The target is a type II toxin-antitoxin system HicA family toxin from Sphingobacterium.

Target sequence: MISFTQYNLDKIESLFNDLGYKVRYEKGNFKTGACVIQNSKVIVVNRFSNLEIKILSLIQLLKDFDLEKGQLDEKQHIFFKSLIKITV

Starting minibinder sequence: MKKEEEEEEKELEELEKIFKKLEKELDKRAEKVKEKGGDDKEYTKVLIAMIQAKYILKQLKKEYKRKKINLKEVLKKFEKKYKKLKKLVQ

In silico complex, binder last:
């Protein structure tokens, strides 16, 4: 039930920041994804995507990420759970 | 004897080795770019290459689990992409 607004994009970015990721917006022909480089956790978002696609891409990444990474704190977990309930 | 399972595990291990080798090479490239005062375009190329490699590996593993390709095909396809990505960030 989350709306596709800049406010909600900012909240999702904050969630990734709380997970230790720096979020970068880059131009190019690639799918939004996550990596670790030089011991830095980075999310690379495709800047050409519209607001809805940016948000949905990040939500999809969170769904895959949780299976690989582990523990969220209680507040992060509640917000995370609300996000992964969003269907396209 | 579990010969087929041992061969699959060995080949999956080899795939992970190839990916980790690429990951290490991309990490070294990022370090060099930063040491030279940081051409942001070159650093971005390395980030994107890492993202693409992870995506490709994920898709190949998915196709393997769905039995659409065998592990030899996975290894060949990933090595081809590995070579291409490595060349792109040189």
């Amino acid at each position: 039930m989350i709306s596709f607004t800049q406010y909600n994009l900012d909240k999702i970015e904050s969630l990734f920041n709380d997970l230790g990721y720096k979020v970068r917006y880059e131009k190019g022909n690639f799918k939004t994804g996550a990596c670790v480089i030089q011991n830095s956790k980075v999310i690379v978002v495709n800047r050409f995507s519209n607001l809805e696609i940016k948000i949905l891409s990040l939500i999809q990444l969170l769904k895959d990420f949780d299976l690989e990474k582990g523990q969220l704190d209680e507040k992060q977990h509640i917000f995370f759970k609300s996000l992964i309930k969003i269907t396209v | 004897m579990k010969k087929e399972e041992e061969e699959e595990e060995k080949e999956l291990e080899e795939l992970e080795k190839i990916f980790k080798k690429l990951e290490k090479e991309l990490d070294k490239r990022a370090e060099k770019v930063k040491e030279k005062g940081g051409d942001d375009k070159e650093y971005t190329k390395v980030l994107i290459a890492m993202i693409q490699a992870k995506y490709i590996l994920k898709q190949l593993k998915k196709e393997y689990k769905r039995k659409k390709i065998n592990l030899k095909e996975v290894l060949k396809k990933f090595e081809k992409k590995y070579k291409k990505l490595k060349k792109l960030v040189q």

All structures and outcomes here are computed rather than measured, so real binding may differ.

## Variant 1: E31V and I48N

Do E31V and I48N improve binding to the target?

Prediction: No, a large regression. In the starting binder, E31 on helix 1 rests against target Q38, and I48 on helix 2 meets target F30. After the swaps, no reliable complex emerges. Polar asparagine is plausibly a poor partner for that aromatic ring, though either swap could be responsible. The starting sequence remains the working design.

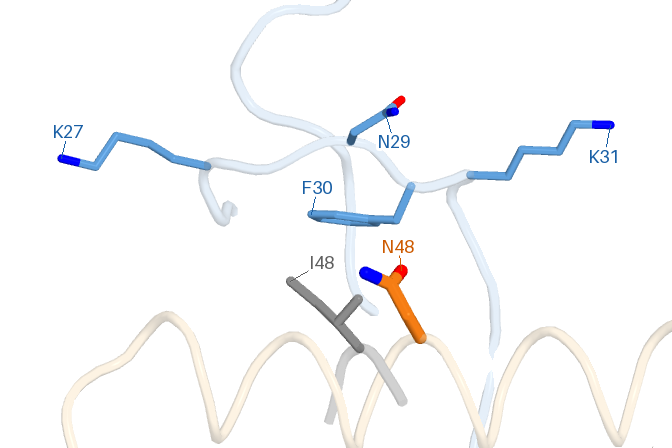
I48N near target N29, F30 and K31, with the old side chain gray, the new one orange and target residues blue. Each close-up shows one of several predicted models, with close polar atoms joined by dashes; the text goes by what most predictions agree on, which may be fewer bonds.

## Variant 2: L47W and M50L

After L47W and M50L, how well does the binder bind?

Prediction: Probably far less well. Binder L47 nestles among target R24, I37, V42 and V44, while binder M50 covers target C35 and I37. The variant cannot be placed with confidence, perhaps because tryptophan is too bulky for the space leucine fills on these strands.

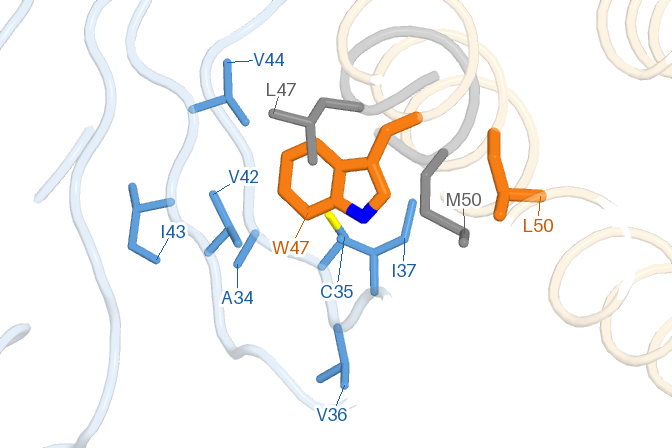
L47W and M50L overlaid on the working design's pose, near target C35, I37, V42 and V44.

## Variant 3: L26H and Y43H

Is L26H with Y43H positive, negative or null for affinity?

Prediction: Strongly negative, most likely. Binder L26 and Y43 only graze target I37, and the tyrosine also brushes target R24, yet the histidines leave the binding mode uncertain. Such light contacts don't explain so large a drop.

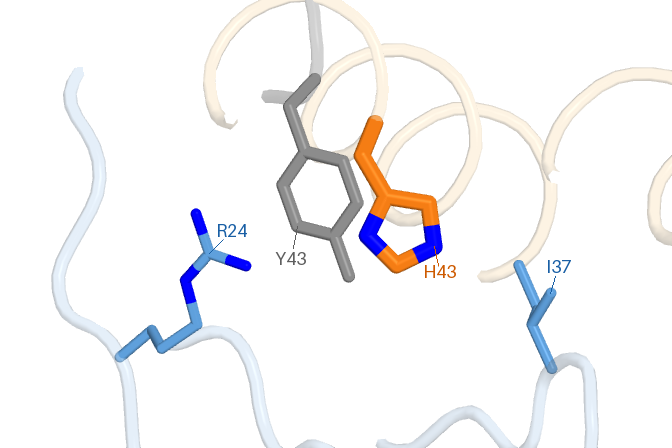
Y43H beside target R24 and I37.

## Variant 4: D40E and I51V

Is the D40E and I51V variant an improvement?

Prediction: Yes, an improvement. On helix 2, binder E40 keeps aspartate's salt bridge to target R24 and, in this structure, no longer sits close to negatively charged target E26. Its extra reach may suit the bridge.

Binder V51 retains isoleucine's contacts with target G33, C35 and V44 but gives up A34, and binder M50 slips off target I37. Neither swap can be credited alone, and both enter the working design.

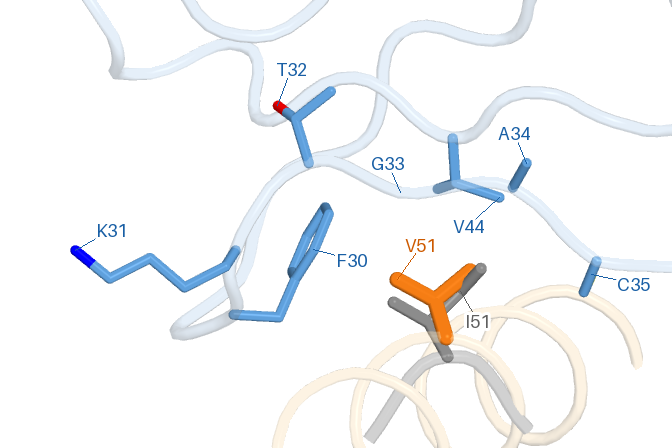
I51V among target G33, A34, C35 and V44.

## Variant 5: A30L and V46I

How does binding fare after A30L and V46I?

Prediction: Probably much worse than before. Binder A30 sits against target I37, and leucine extends that contact to Q38. Binder position 46 skims target I37 with either side chain.

Nearby, a hydrogen bond to target Q38 is lost by binder D27 and gained by K34, while target I37 trades binder L47 for M50. The added bulk may be nudging the helices out of a better fit.

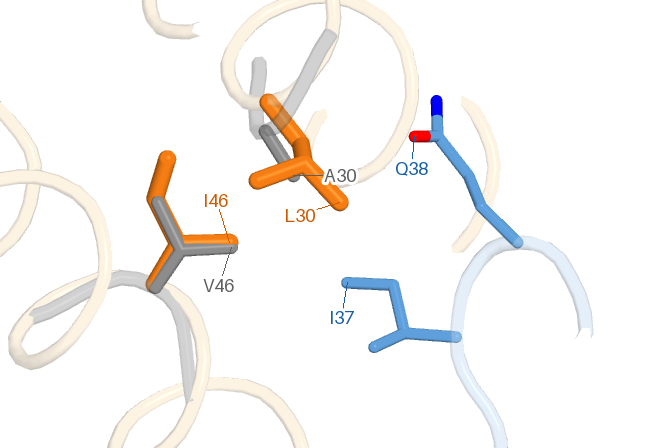
A30L and V46I next to target I37 and Q38.

## Variant 6: M50W and Y55W

How do M50W and Y55W rate for affinity: positive, negative or null?

Prediction: Negative, most likely. Binder W50 spreads from methionine's contact with target C35 onto A34 and I37, and binder W55 leans on target K31 as tyrosine does. But binder L47 loses target I37 and V42, and binder K54 loses its hydrogen bond to the target's A34 backbone. The big rings may gain surface at their neighbours' expense.

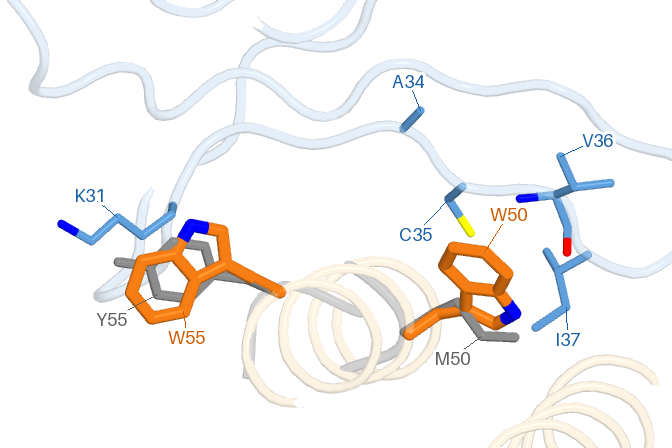
M50W and Y55W with target K31, A34, C35 and I37.

## Variant 7: I48S and M50Y

Do I48S and M50Y make a better binder?

Prediction: No, a far weaker one. Binder I48 normally meets target F30, and binder M50 meets target C35, but this variant finds no convincing fit. Serine removes hydrophobic surface and tyrosine puts a rigid ring in place of a flexible chain, so either might spoil the packing.

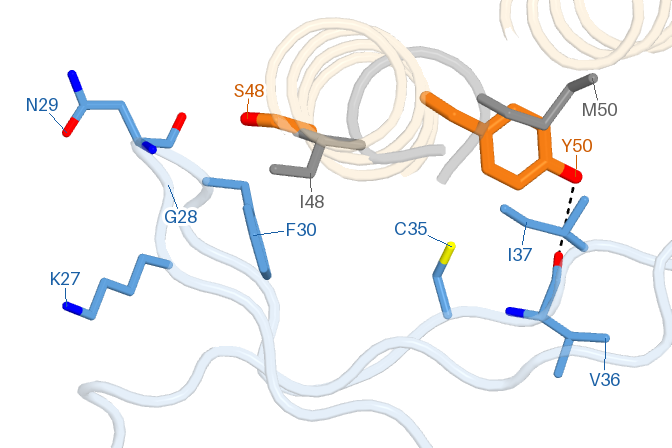
I48S and M50Y near target F30, C35 and I37.

## Variant 8: V46R and Y55F

With V46R and Y55F, how well does the design bind?

Prediction: Probably far less well. Beforehand, binder V46 lies at the edge of target I37 and binder Y55 rests on target K31. Afterwards, the arrangement is unresolved. A long, charged arginine beside a hydrophobic patch is one suspect, though removal of the tyrosine hydroxyl isn't tested separately.

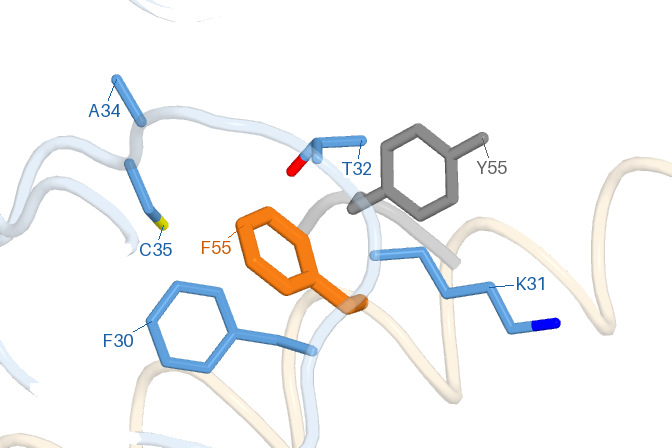
Y55F beside target F30, K31 and T32.

## Variant 9: L26A and E40L

Are L26A and E40L positive, negative or null for affinity?

Prediction: Very negative, most likely. Leucine cannot form binder E40's salt bridge to target R24, and alanine shortens binder L26, which lightly touches target I37. There is no dependable complex to inspect, but the missing charge is a reasonable explanation.

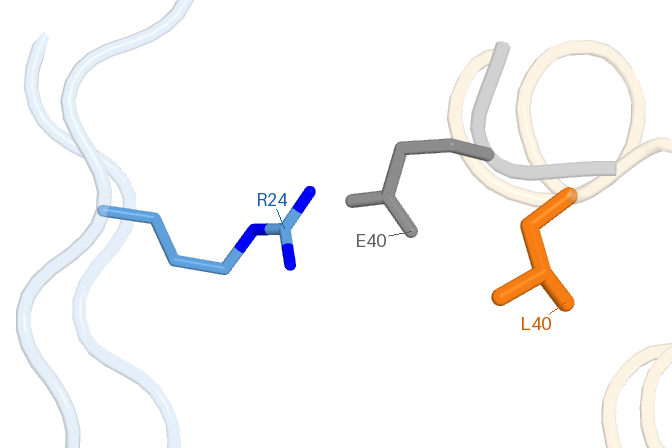
E40L overlaid on the working design's pose, beside target R24.

## Variant 10: E40D and Y43H

Does pairing E40D with Y43H improve binding?

Prediction: No, a large regression. Binder position 40 goes from a salt bridge with target R24 to a glancing contact. Binder H43 brushes target R24 and Q38, where tyrosine brushes R24 and I37. Although binder A30 gains contact with target Q38, hydrogen bonds disappear from binder D27 to target Q38 and from binder K54 to the target's A34 backbone.

Aspartate makes the bridge in the starting design, so its shorter length can't be the whole story. Histidine may contribute.

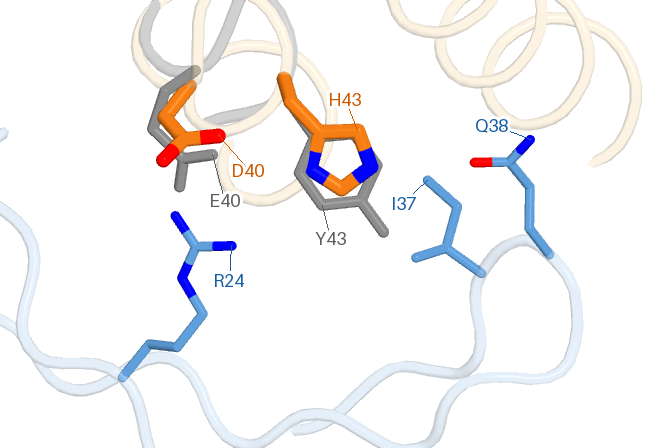
E40D and Y43H with target R24, I37 and Q38.

## Variant 11: E31R and V51R

What happens to binding after E31R and V51R?

Prediction: It probably gets much weaker. Binder E31 only grazes target Q38, whereas binder V51 fits against target G33, C35 and V44. The variant has no clear docking position. Burying a long, charged side chain in valine's place seems the likelier problem.

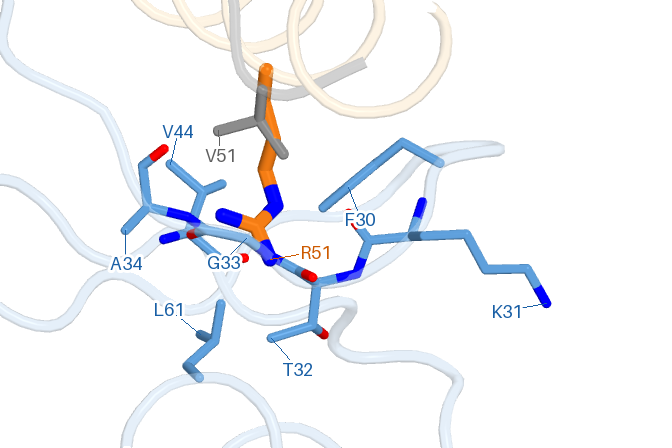
V51R overlaid on the working design's pose, near target G33, A34 and V44.

## Variant 12: L26M and Q52A

Is the effect of L26M and Q52A positive, negative or null?

Prediction: Strongly negative, most likely. Binder Q52 lies against target F30, and binder L26 just reaches target I37. With both replaced, the partners no longer settle into a trustworthy complex. Alanine may leave the ring less covered, or methionine may disturb the binder's own packing.

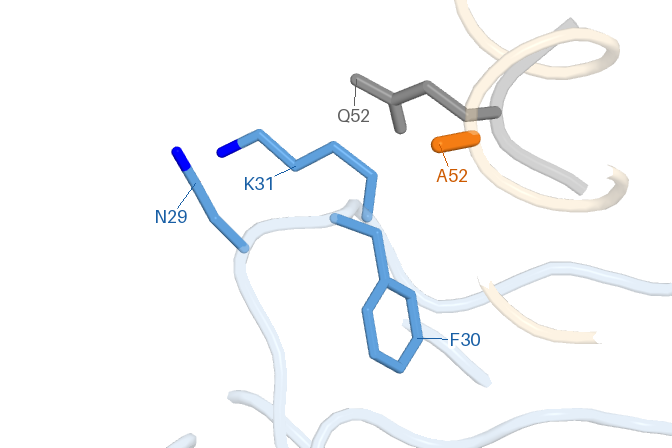
Q52A overlaid on the working design's pose, by target N29, F30 and K31.

## Variant 13: E40Q and Y55R

Are E40Q and Y55R a step forward for binding?

Prediction: No, a big step back. Glutamine keeps roughly the shape of binder E40 but lacks the charge that pairs with target R24. Arginine brings a positive charge to where binder Y55 meets target K31, itself positive. Both changes look electrostatically unfavorable, though the modelled complex is too uncertain to confirm that.

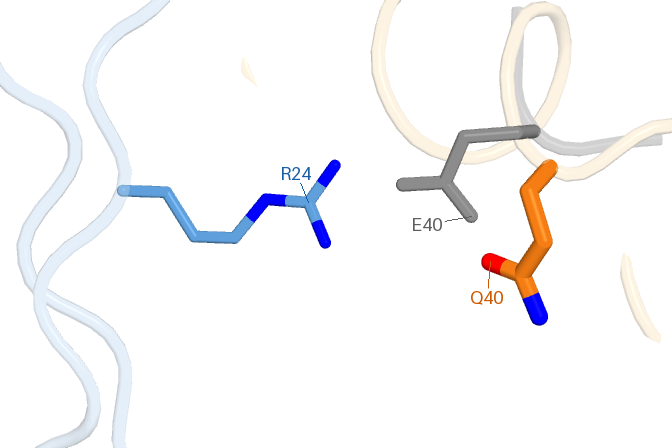
E40Q overlaid on the working design's pose, beside target R24.

## Variant 14: A30N and M50E

After A30N and M50E, how well does the binder hold on?

Prediction: Probably far less well. Binder A30 and M50 cover target I37 and C35, respectively, and no credible placement survives the swaps. An amide and a carboxylate would have to shed water against this nonpolar strand surface, probably with little in return.

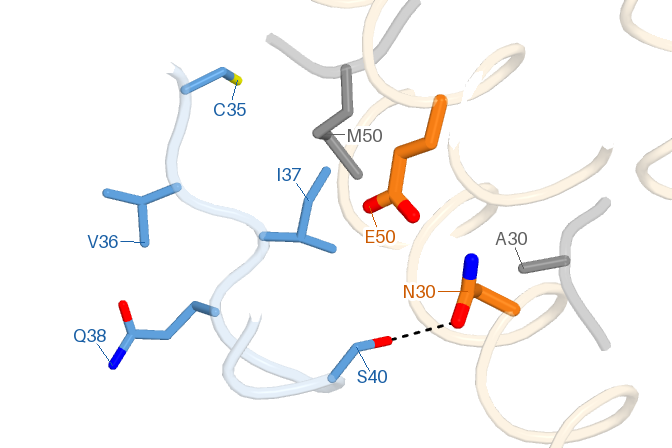
A30N and M50E near target C35, I37 and Q38.

## Variant 15: Y43K and Q52I

Do Y43K and Q52I count as positive, negative or null for affinity?

Prediction: Heavily negative, most likely. Binder Y43 skirts target R24 and I37, and binder Q52 contacts target F30. Where the variant sits is unclear. Lysine might repel the target's arginine, while branched isoleucine may fit the ring differently from glutamine despite being more hydrophobic.

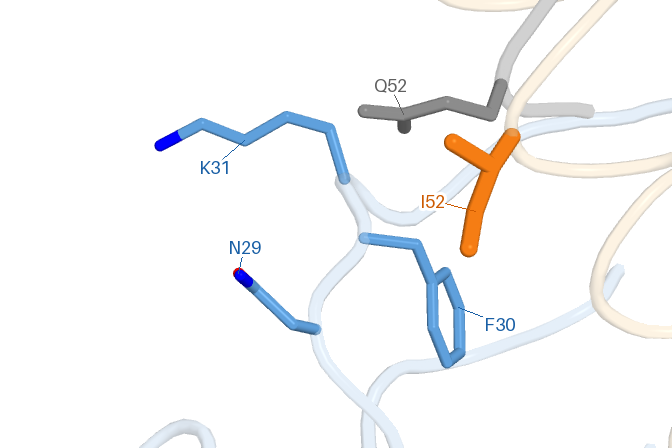
Q52I overlaid on the working design's pose, by target N29, F30 and K31.

## Variant 16: K34P and T44R

Does binding improve with K34P and T44R?

Prediction: No, it falls sharply. Binder T44 hydrogen-bonds to target R24 and rests on E26, while binder K34 has a faint contact with target Q38. The variant yields no well-defined complex. Proline could distort helix 1, and arginine could crowd or repel target R24.

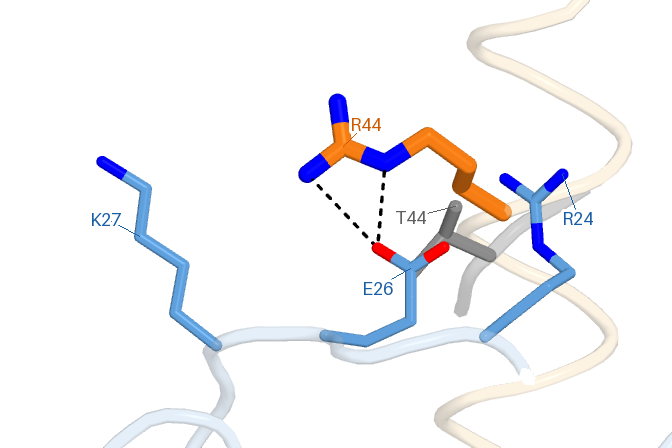
T44R with target R24, E26 and K27.

## Variant 17: I48V and V51S

How well does the design bind with I48V and V51S?

Prediction: Probably much less well. Both swaps shrink hydrophobic side chains: binder I48 against target F30, and binder V51 against target G33, C35 and V44. The docking becomes unreliable, which suggests that too little nonpolar surface remains here.

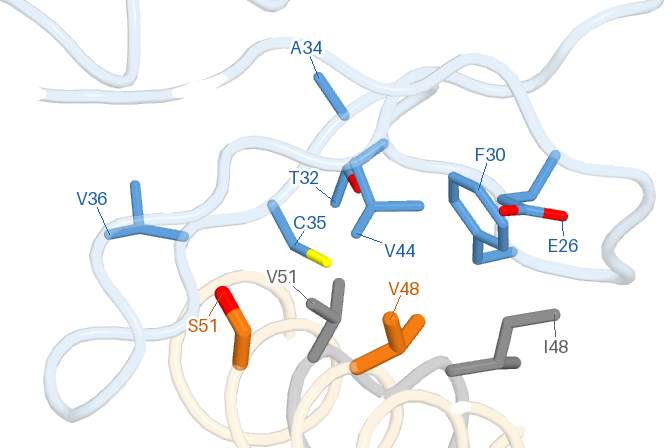
I48V and V51S near target F30, C35 and V44.

## Variant 18: Y55N and I56L

Is Y55N with I56L positive, negative or null for affinity?

Prediction: Positive, most likely. Where binder Y55 leans on target K31, asparagine hydrogen-bonds to that residue's backbone. A short amide plausibly suits this loop. Binder position 56 has no lasting target contact before or after, though it could help indirectly.

Binder Y43 and M50 now settle against target I37, and binder A30 against target Q38. Hydrogen bonds from binder T44 to target R24 and from binder K54 to the target's A34 backbone are lost. Both swaps join the working design.

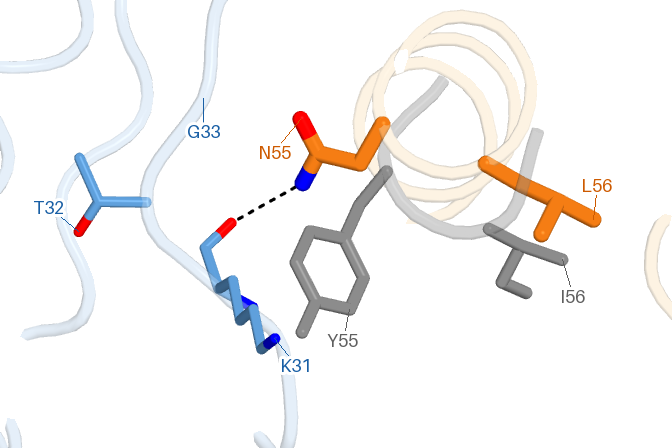
Y55N and I56L with target K31, T32 and G33.

## Variant 19: E31Q and K54M

Do E31Q and K54M improve binding?

Prediction: Yes, an improvement. Binder position 31 goes from grazing target Q38 to hydrogen-bonding with it, perhaps because glutamine can both donate and accept. Binder position 54 only skims target A34 as either lysine or methionine. The new bond is the visible gain, but the effects aren't separated. Both swaps are kept.

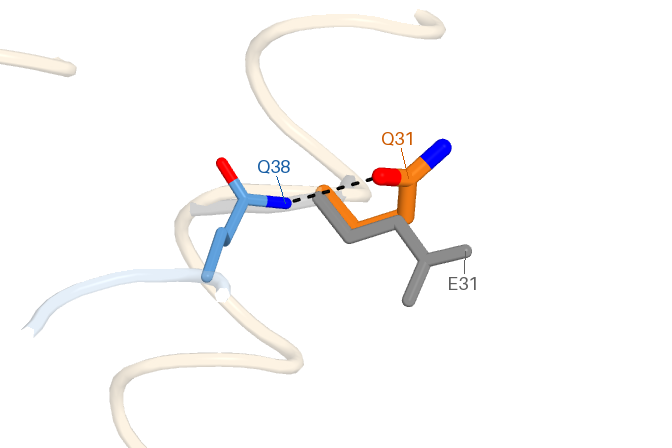
E31Q beside target Q38.

## What this target wants

The best design is variant 19, which carries E31Q, D40E, I51V, K54M, Y55N and I56L. It has a confidently modelled interface and is predicted to bind far better than the start.

Final sequence: MKKEEEEEEKELEELEKIFKKLEKELDKRAQKVKEKGGDEKEYTKVLIAMVQAMNLLKQLKKEYKRKKINLKEVLKKFEKKYKKLKKLVQ

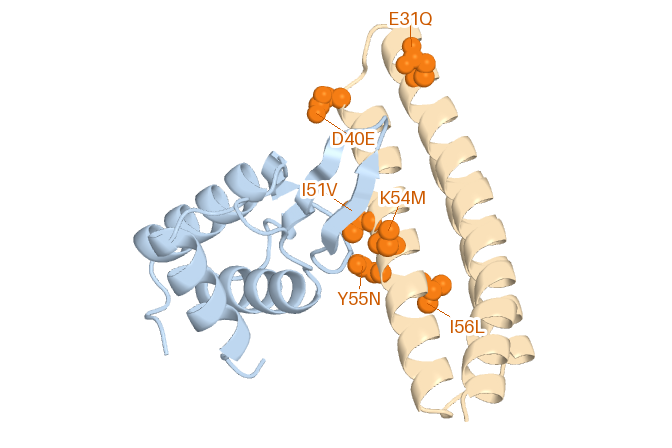
The final complex, with the target pale blue, the binder pale orange and side chains changed from the start as orange spheres.

The predictions favor a stripe of medium-sized hydrophobic side chains on helix 2. Binder L47, M50 and V51 cover the target's strands around C35, I37, V42 and V44, with binder Y43 and a small A30 flanking target I37. Binder I48 and Q52 meet target F30, and the glutamine also hydrogen-bonds to the target's N29 backbone.

Around that stripe, they favor matched polar partners. Binder E40 forms a salt bridge with target R24, although target E26 is close again in the final complex, and binder K58 pairs with target D64. Binder D27, Q31 and K34 hydrogen-bond to target Q38, while the short amide of binder N55 reaches the target's K31 backbone.

They disfavor variants with extra bulk at binder positions 30, 47 or 50, polar or charged residues in the stripe, no negative charge at 40, or replacements for L26, Y43 or Q52. Because the swaps come in pairs, these preferences for individual positions remain inferences.